Reading an antibody interface on a response regulator

The starting design is an antibody Fv whose heavy chain (HC) and light chain (LC) lie across helices and loops of a two-component system response regulator from Desulfuromonas sp., possibly just one domain of that protein. Every structure and outcome here is computed, not measured.

Target: MERSRWPGMVRQLMAKTVLVVDDSASTRQTVTFVLGRSGYSVVAAIDGIDALRKIAEEPIDLIVTEVNMPNLSGVDFVEEVRKSEGCVDIPVIVLTIENDQKVRKRMKQLDCADWLEKPLKTESLLSSVESALANSGGKH

Starting design: VH: QVQLQQSDAELVKPGASVKISCKASGYLVTSYNMHWVKQKPEQGLEWIGYISLYKGETKYNEKFKGKATLTADKSSSTAYMQLNSLTSEDSAVYFCKMDTAEYWGQGTTLTVSS VL: DIVMTQSQKFMSTSLGNRVSVTCKASQNIKDKVAWFQQKPGQSPKTLIYSVDYRLSGVPDRFTGSGSGTDFTLTINNVQSEDLAEYFCQQHSSYPYTFGGGTKLEIK

The predicted pose of the binder on its target:
């Protein structure tokens, strides 16, 4: 029994790791604060390449990503995630100011679990993350 | 580990052209934008532009359009910068660097002298 | 073009002290500032991107802060290897532009 993480009760939620991928410091900080207060572990990445490196370095349970970023865009990043054998099923939530319907449709084709518009609403983010993790845990 | 290895540069005459290379090796190197930066002795840094090793897209500082041409060979993970119509003002150290990464090339010194 | 101004060209400090290098942008660049370290005779090294994102391998005594037009690189517990020139760069709009640099001396 591990007393440092209080057995059984919130252990799975506190053990879940969310990767936030955004080149905006305010977004990375806000998502980290909001999700951290709810018991998630949050890892930040500045762009799609940084995100792919983080995925290779540690287990990631869910991704929250922007679309428009330097180097590898959010669309190209999710395409690479879906090609990778070890991470093809990671739920992805888009959090963006982008409203192009072609991009939104493409992200849906890439099996993104949700599309959240900026400015961020705390309850929408928490609800989306909780829902995506619950659905992912029942898949296969 | 990512490494950027630049070509050697030499003394060249005004009016000539030179092509500087930057070979990247390591994990995910073809997914980076490769930037080029000019530094004259005891002066600041100037951004020249970038080329995407992933898609081949380029962006230039307008100041360097016509002076610099950026190309890449994705299969060899090598970026190139050609500098045309050289003058003494082009004498500098030129760096390649990967965007959002700590990796910079070792620099290529160009000396333009009559 | 966006002008990046580092008003202090030289700074001097002692080991263990805290030092702050400042940078001003000529217009609002939100959080799109990066910081580089260049030691004599060496290539620059990226320390921080997007205001406060510390790159892998950069000691946690380096921190970045600011928003809008005013930005700061803070070096806590200054070490002898921190003797270098420090540059800010904006990556908000093209062309990317650098500050003029701040040379840090260690007494």
């Amino acid at each position: 029994m591990e007393r440092s993480r209080w057995p059984g009760m919130v252990r799975q939620l506190m053990a879940k790791t969310v990767l936030v991928v955004d080149d905006s410091a305010s977004t990375r900080q806000t998502v980290t604060f909001v999700l951290g207060r709810s018991g998630y572990s949050v890892v930040a990445a500045i762009d799609g390449i940084d995100a792919l490196r983080k995925i290779a370095e540690e287990p990631i349970d869910l991704i929250v990503t922007e679309v428009n970023m330097p180097n590898l865009s959010g669309v190209d990043f999710v395409e690479e995630v879906r090609k990778s054998e070890g991470c093809v099923d990671i739920p992805v939530i888009v959090l963006t100011i982008e409203n192009d319907q072609k991009v939104r449709k493409r992200m849906k084709q890439l099996d993104c679990a949700d599309w959240l518009e900026k400015p961020l609403k705390t309850e929408s983010l928490l609800s989306s993350v909780e829902s995506a993790l619950a659905n992912s845990g029942g898949k296969h | 580990q990512v490494q950027l290895q630049q070509s050697d540069a030499e003394l060249v005459k005004p009016g000539a052209s030179v092509k500087i290379s930057c070979k990247a090796s390591g994990y995910l190197v073809t997914s980076y934008n490769m930037h080029w930066v000019k530094q004259k002795p005891e002066q600041g840094l100037e951004w020249i532009g970038y080329i995407s090793l992933y898609k081949g897209e380029t962006k230039y500082n307008e100041k360097f359009k016509g002076k610099a041409t950026l190309t890449a060979d994705k299969s060899s993970s090598t970026a190139y910068m050609q500098l045309n119509s050289l003058t003494s003002e082009d004498s500098a150290v030129y760096f390649c660097k990967m965007d959002t990464a700590e990796y910079w090339g070792q620099g290529t010194t160009l000396t333009v002298s009559s | 073009d966006i002008v990046m101004t580092q008003s202090q060209k030289f700074m001097s400090t002692s080991l263990g002290n805290r030092v702050s290098v400042t940078c001003k942008a000529s217009q609002n660049i939100k959080d799109k500032v990066a910081w580089f370290q260049q030691k004599p005779g060496q290539s620059p090294k990226t320390l921080i991107y997007s205001v406060d994102y510390r790159l892998s391998g950069v000691p946690d005594r380096f921190t970045g802060s600011g928003s809008g037009t005013d930005f700061t690189l803070t070096i806590n517990n200054v070490q002898s290897e921190d003797l270098a020139e420090y540059f800010c760069q904006q990556h908000s709009s093209y062309p990317y532009t650098f500050g003029g640099g701040t040379k840090l001396e260690i007494k």

Numbering runs sequentially along each chain. Binder residues are marked HC or LC, and unmarked residues are the target's. The HC's first loop rests on the helix bearing I49, L52 and R53, its second reaches D76 and E80, and its third meets I46 and D47. The LC holds D23 and R28 through salt bridges and hydrogen bonds. Each mutant is made from the best design so far, called the template.

Problem. HC Y54 lies against L72 and D76 and hydrogen-bonds to E80, while HC K55 pairs with D76. LC Y49 touches I46, and LC D52 engages R28 and Q29. Take HC Y to R at position 54 and K to S at 55, with LC Y to D at 49 and D to E at 52. Would this mutant beat the template?

Solution. Probably not; it is predicted to fall far short, and no reliable pose emerges. Losing aromatic rings and a salt bridge together may be too costly, though no single replacement can be blamed.

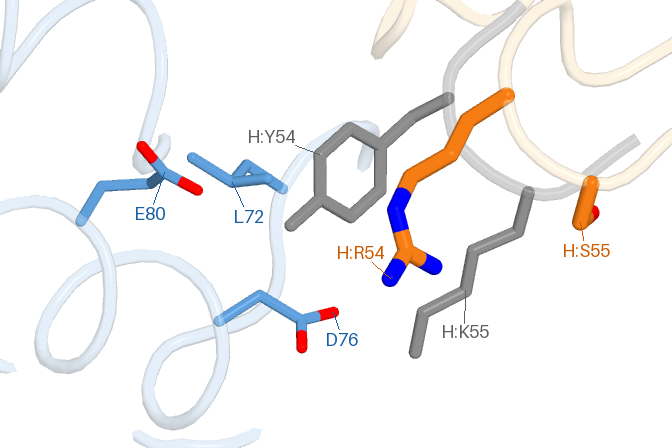
HC Y to R at 54 and K to S at 55, overlaid on the template's pose near L72, D76 and E80, with old side chains gray, new ones orange and target residues blue. Dashes in these pictures mark polar contacts in a single prediction; the description keeps to bonds found in a majority of the models.

Problem. LC D31 hydrogen-bonds along S24 to S26, and LC S50 to R28 and the D23 backbone. Would you expect LC D to S at position 31 and S to N at 50 to destabilise the complex?

Solution. Yes, severe destabilisation is predicted, with no dependable placement of the binder. These hydrogen bonds probably need particular side-chain lengths, which one polar residue cannot always supply for another.

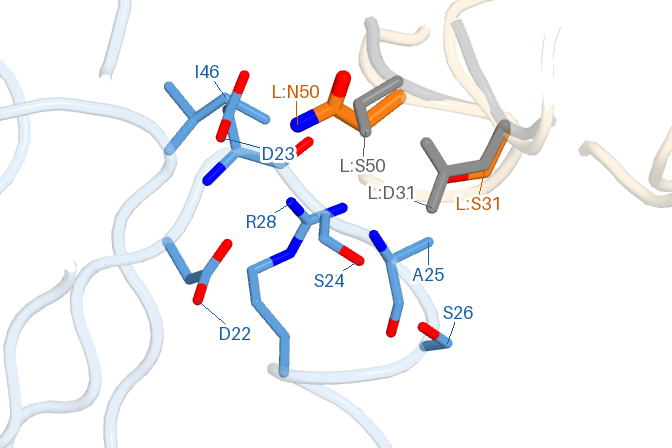
LC D to S at 31 and S to N at 50, overlaid on the template's pose beside D23, S24 and R28.

Problem. HC Y27 grazes L52 and A56, and HC L28 rests on I49 and L52. LC D52 pairs with R28, while LC Y53 covers R28 and I46 and bonds to D50 and K54. Which way does binding change with HC Y to L at position 27 and L to I at 28, plus LC D to W at 52 and Y to R at 53?

Solution. Sharply downward, by prediction, and the pose is uncertain. Removing an acid and adding a positive charge beside R28 is a plausible cause, although the HC replacements may contribute.

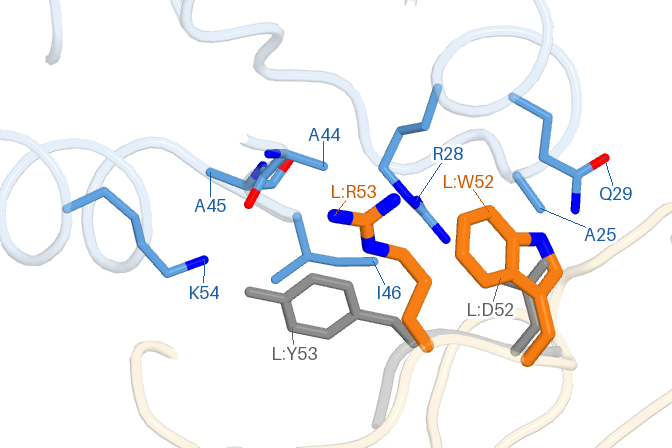
LC D to W at 52 and Y to R at 53, overlaid on the template's pose near R28, Q29, I46 and K54.

Problem. HC S31 touches I49. Does HC S to F at position 31 favour binding or disfavour it?

Solution. It is predicted to favour it, and this mutant becomes the template. The ring keeps I49 and also reaches L52, L72 and E80. It likely covers a largely hydrophobic patch that serine leaves open, outweighing a lost backbone hydrogen bond from LC S50 to R28.

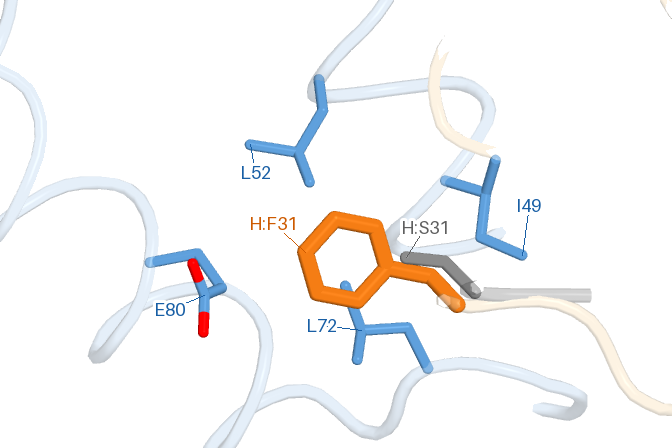
HC S to F at 31, with I49, L52, L72 and E80.

Problem. HC L28 now lies against I49, L52 and R53. Where does affinity move with HC L to I at position 28?

Solution. Computed affinity moves downward. Isoleucine keeps only R53, and HC F31 slips off L72; added hydrogen bonds to N71 and R28 do not compensate. Branching nearer the backbone probably suits this helix surface less well than leucine's shape.

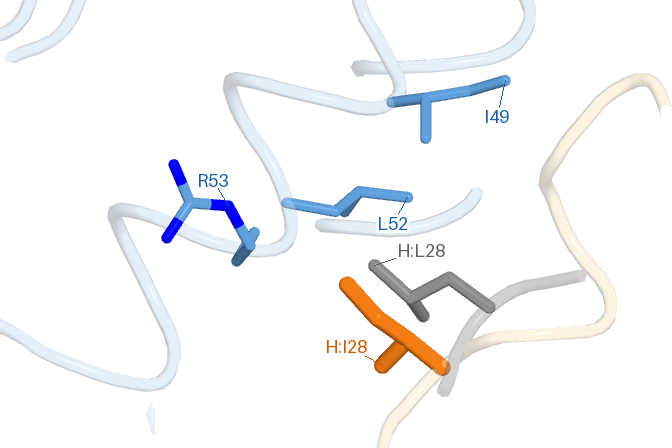
HC L to I at 28, with I49, L52 and R53.

Problem. HC Y27 touches A56, HC K55 pairs with D76, HC T100 meets I46 and D47, and HC A101 has no lasting contact. If we built HC Y to W at position 27, K to Y at 55, T to S at 100 and A to S at 101, would it outdo the template?

Solution. Most likely, yes, according to the model, so all four carry forward. HC W27 lies on R53 and A56, with a backbone hydrogen bond to R53. HC Y55 trades the salt bridge for packing on D76 and hydrogen bonds to S73 and D76. HC S100 bonds to D47 and N71, while HC S101 stays clear. Broader aromatic coverage may explain the gain, but the credit is shared.

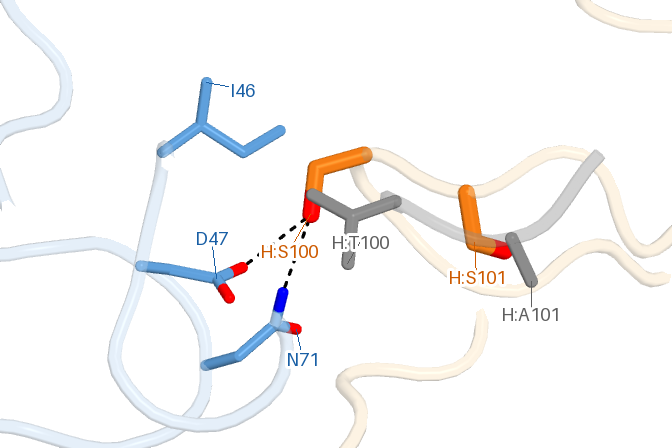
HC T to S at 100 and A to S at 101, with I46, D47 and N71.

Problem. HC N33 and HC D99 both hydrogen-bond to N71 through their backbones. Should HC N to Q at position 33 and D to H at 99 destabilise the complex?

Solution. No, it is predicted to be stabilised, and both replacements join the template. The backbone bonds survive and HC H99 settles against P70, although HC S100 loses its hydrogen bonds. Ring contact with proline may help, as may shedding a negative charge in the neighbourhood of D47.

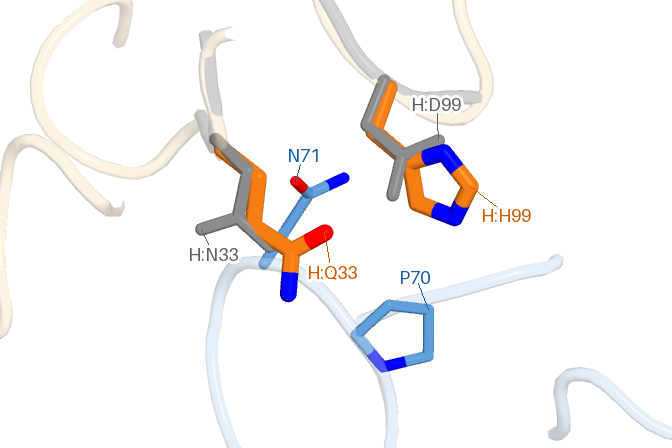
HC N to Q at 33 and D to H at 99, with P70 and N71.

Problem. HC F31 currently spans I49, L72 and E80. Indicate the direction of any change in binding for HC F to L at position 31.

Solution. Downward: modelled binding deteriorates. Leucine retains I49 and L72 but misses E80, and HC L28 loses R53. Hydrophobicity alone seems insufficient without the ring's reach.

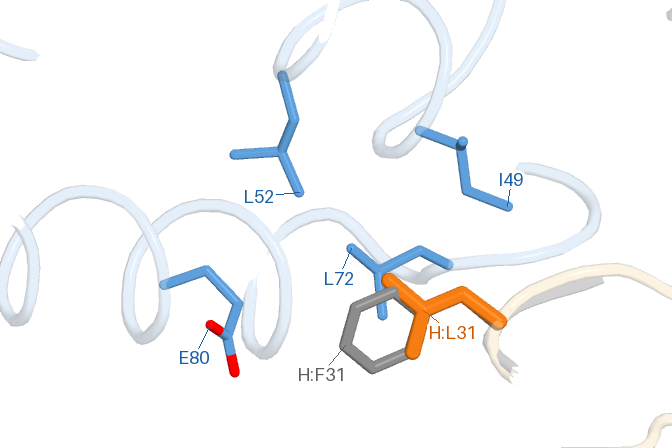
HC F to L at 31, with I49, L52, L72 and E80.

Problem. Beside HC F31 and its contacts with I49, L72 and E80, HC Y32 rests on I49 and hydrogen-bonds to R53. Do HC F to M at position 31 and Y to I at 32 help or hinder binding?

Solution. They are predicted to hinder it greatly, leaving no trustworthy pose. Both rings over I49 disappear, along with the tyrosine hydroxyl, which probably undermines this loop's grip.

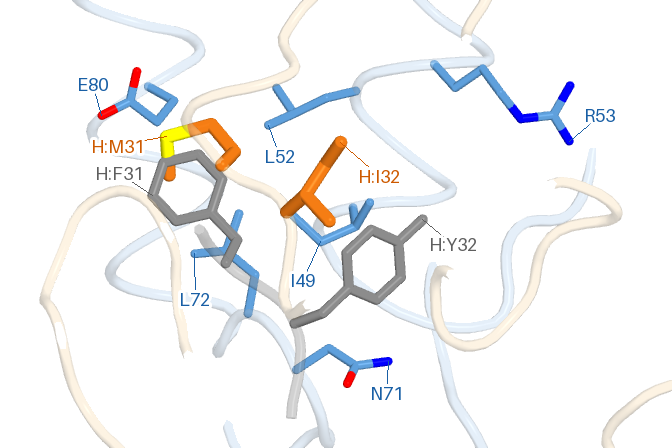
HC F to M at 31 and Y to I at 32, with I49, R53, L72 and E80.

Problem. HC T30, HC M34 and LC K30 make no persistent target contact. Where does affinity go with HC T to K at position 30 and M to I at 34, plus LC K to N at 30?

Solution. Upward, by prediction, and the template takes all three. None of the new residues holds the target, and HC W27 and HC L28 each lose an interaction with R53. The contacts do not explain this gain.

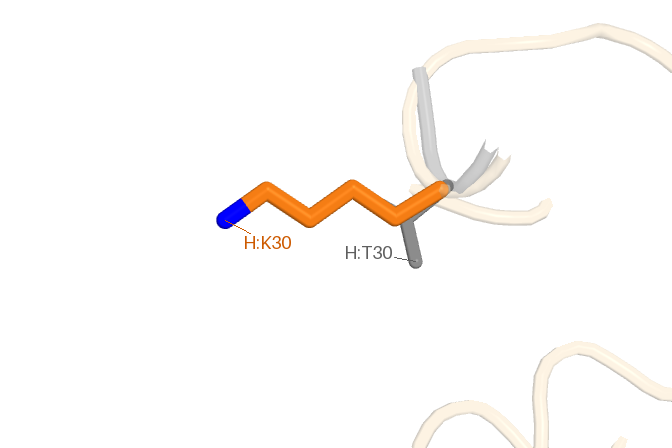
HC T to K at 30, with no target residue near enough to draw.

Problem. HC Y55 engages S73 and D76, HC H99 meets P70 and N71, HC S100 only brushes the target, and LC S50 bonds to D23 and R28. Would HC Y to T at position 55, H to Y at 99 and S to V at 100, with LC S to H at 50, surpass the template?

Solution. Probably not; it is predicted to trail by a wide margin. HC Y99 packs against P70 and N71, and HC V100 against I46 and P70. However, HC T55 loses touch with the target, and LC H50 keeps D23 but gives up the bonds to R28. The added packing apparently cannot repay those losses.

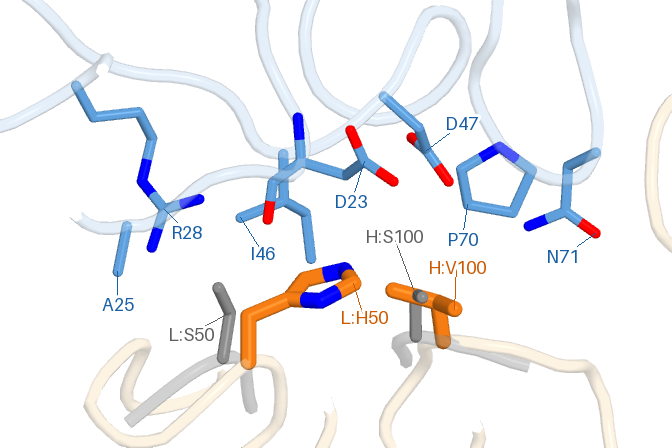
LC S to H at 50 and HC S to V at 100, with D23, R28, I46 and P70.

Problem. HC S100 skims I46, D47, P70 and N71, and HC Y103 skims R53. Would you expect HC S to N at position 100 and Y to M at 103 to unsettle the complex?

Solution. No, the model indicates a more stable complex, which becomes the template. HC N100 lies against I46 and hydrogen-bonds to D47, HC M103 has no steady contact, and HC W27 and HC L28 recover their R53 interactions. The amide plausibly suits a site needing both reach and a donor, though its effect is not isolated.

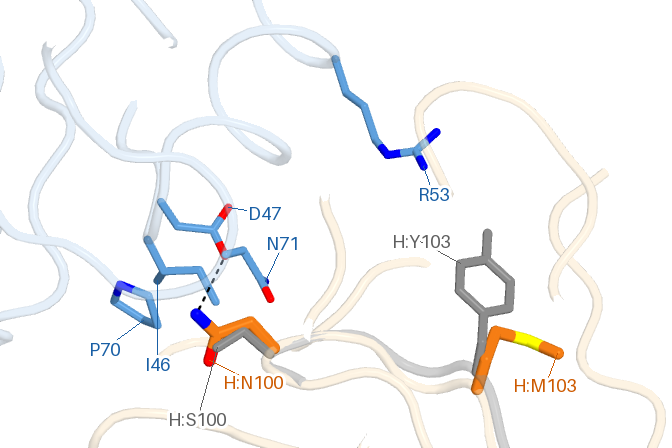
HC S to N at 100 and Y to M at 103, with I46, D47 and R53.

Problem. HC L28 covers I49, L52 and R53, and HC Y32 holds I49 and R53. In which direction does binding change with HC L to F at position 28 and Y to I at 32?

Solution. Steeply downward, the prediction says. HC F28 touches L52 and E80 but leaves I49 and R53, while HC I32 hardly reaches the target. HC F31 loses E80, suggesting that the new ring competes for its space and the loop's fit on the helix suffers.

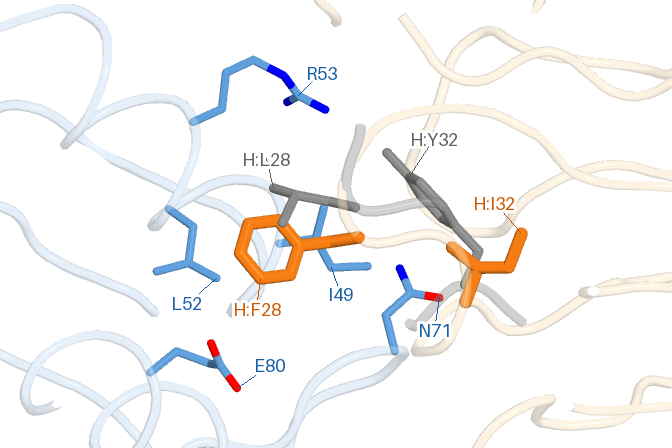
HC L to F at 28 and Y to I at 32, with I49, L52, R53 and E80.

Problem. HC W27 lies on R53 and A56, and LC Y49 on I46. Is binding favoured or disfavoured by HC W to T at position 27 and LC Y to F at 49?

Solution. It is strongly disfavoured in the model. LC F49 still touches I46, whereas HC T27 scarcely meets R53. Losing the broad indole is the likelier cause, though the missing tyrosine hydroxyl could matter too.

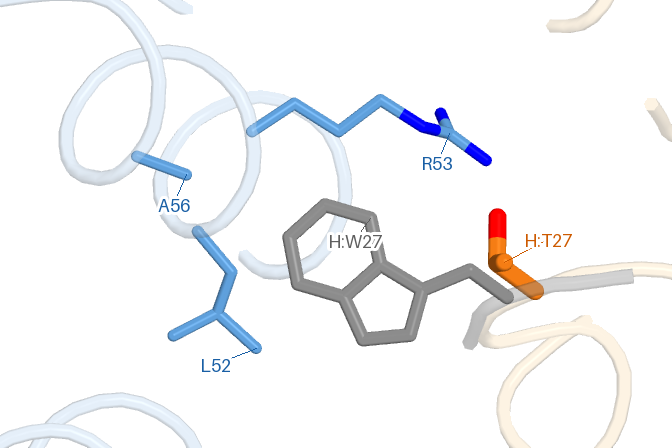
HC W to T at 27, with L52, R53 and A56.

The best design overall is the template that gained HC N100 and HC M103. It is predicted to bind far better than the start, with a confidently modelled interface.

Final design: VH: QVQLQQSDAELVKPGASVKISCKASGWLVKFYQIHWVKQKPEQGLEWIGYISLYYGETKYNEKFKGKATLTADKSSSTAYMQLNSLTSEDSAVYFCKMHNSEMWGQGTTLTVSS VL: DIVMTQSQKFMSTSLGNRVSVTCKASQNINDKVAWFQQKPGQSPKTLIYSVDYRLSGVPDRFTGSGSGTDFTLTINNVQSEDLAEYFCQQHSSYPYTFGGGTKLEIK

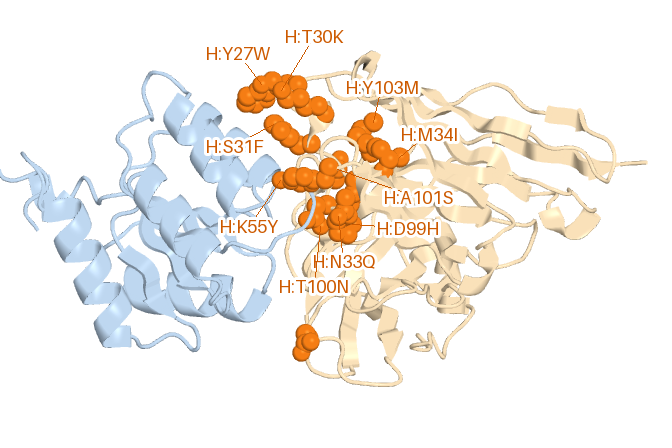
The whole final complex, with the target pale blue, the binder pale orange and side chains that differ from the start as orange spheres.

What does this target want? The predictions favour broad, well-fitted side chains over the I49 to A56 helix: HC W27, L28, F31 and Y32, with positions 28 and 31 supported by single replacements. Combined mutants point to tyrosine at HC 55 for S73 and D76, histidine at HC 99 for P70, and a compact hydrogen-bond donor at HC 100 for D47. They also favour keeping the LC's original contacts: LC K32 opposite D23, small polar LC S50 and acidic LC D52 at R28, and LC Y49 and Y53 over I46. They argue against shrinking the interface aromatics, reshaping HC L28, or trading away the hydrogen bonds around R28 for bulk.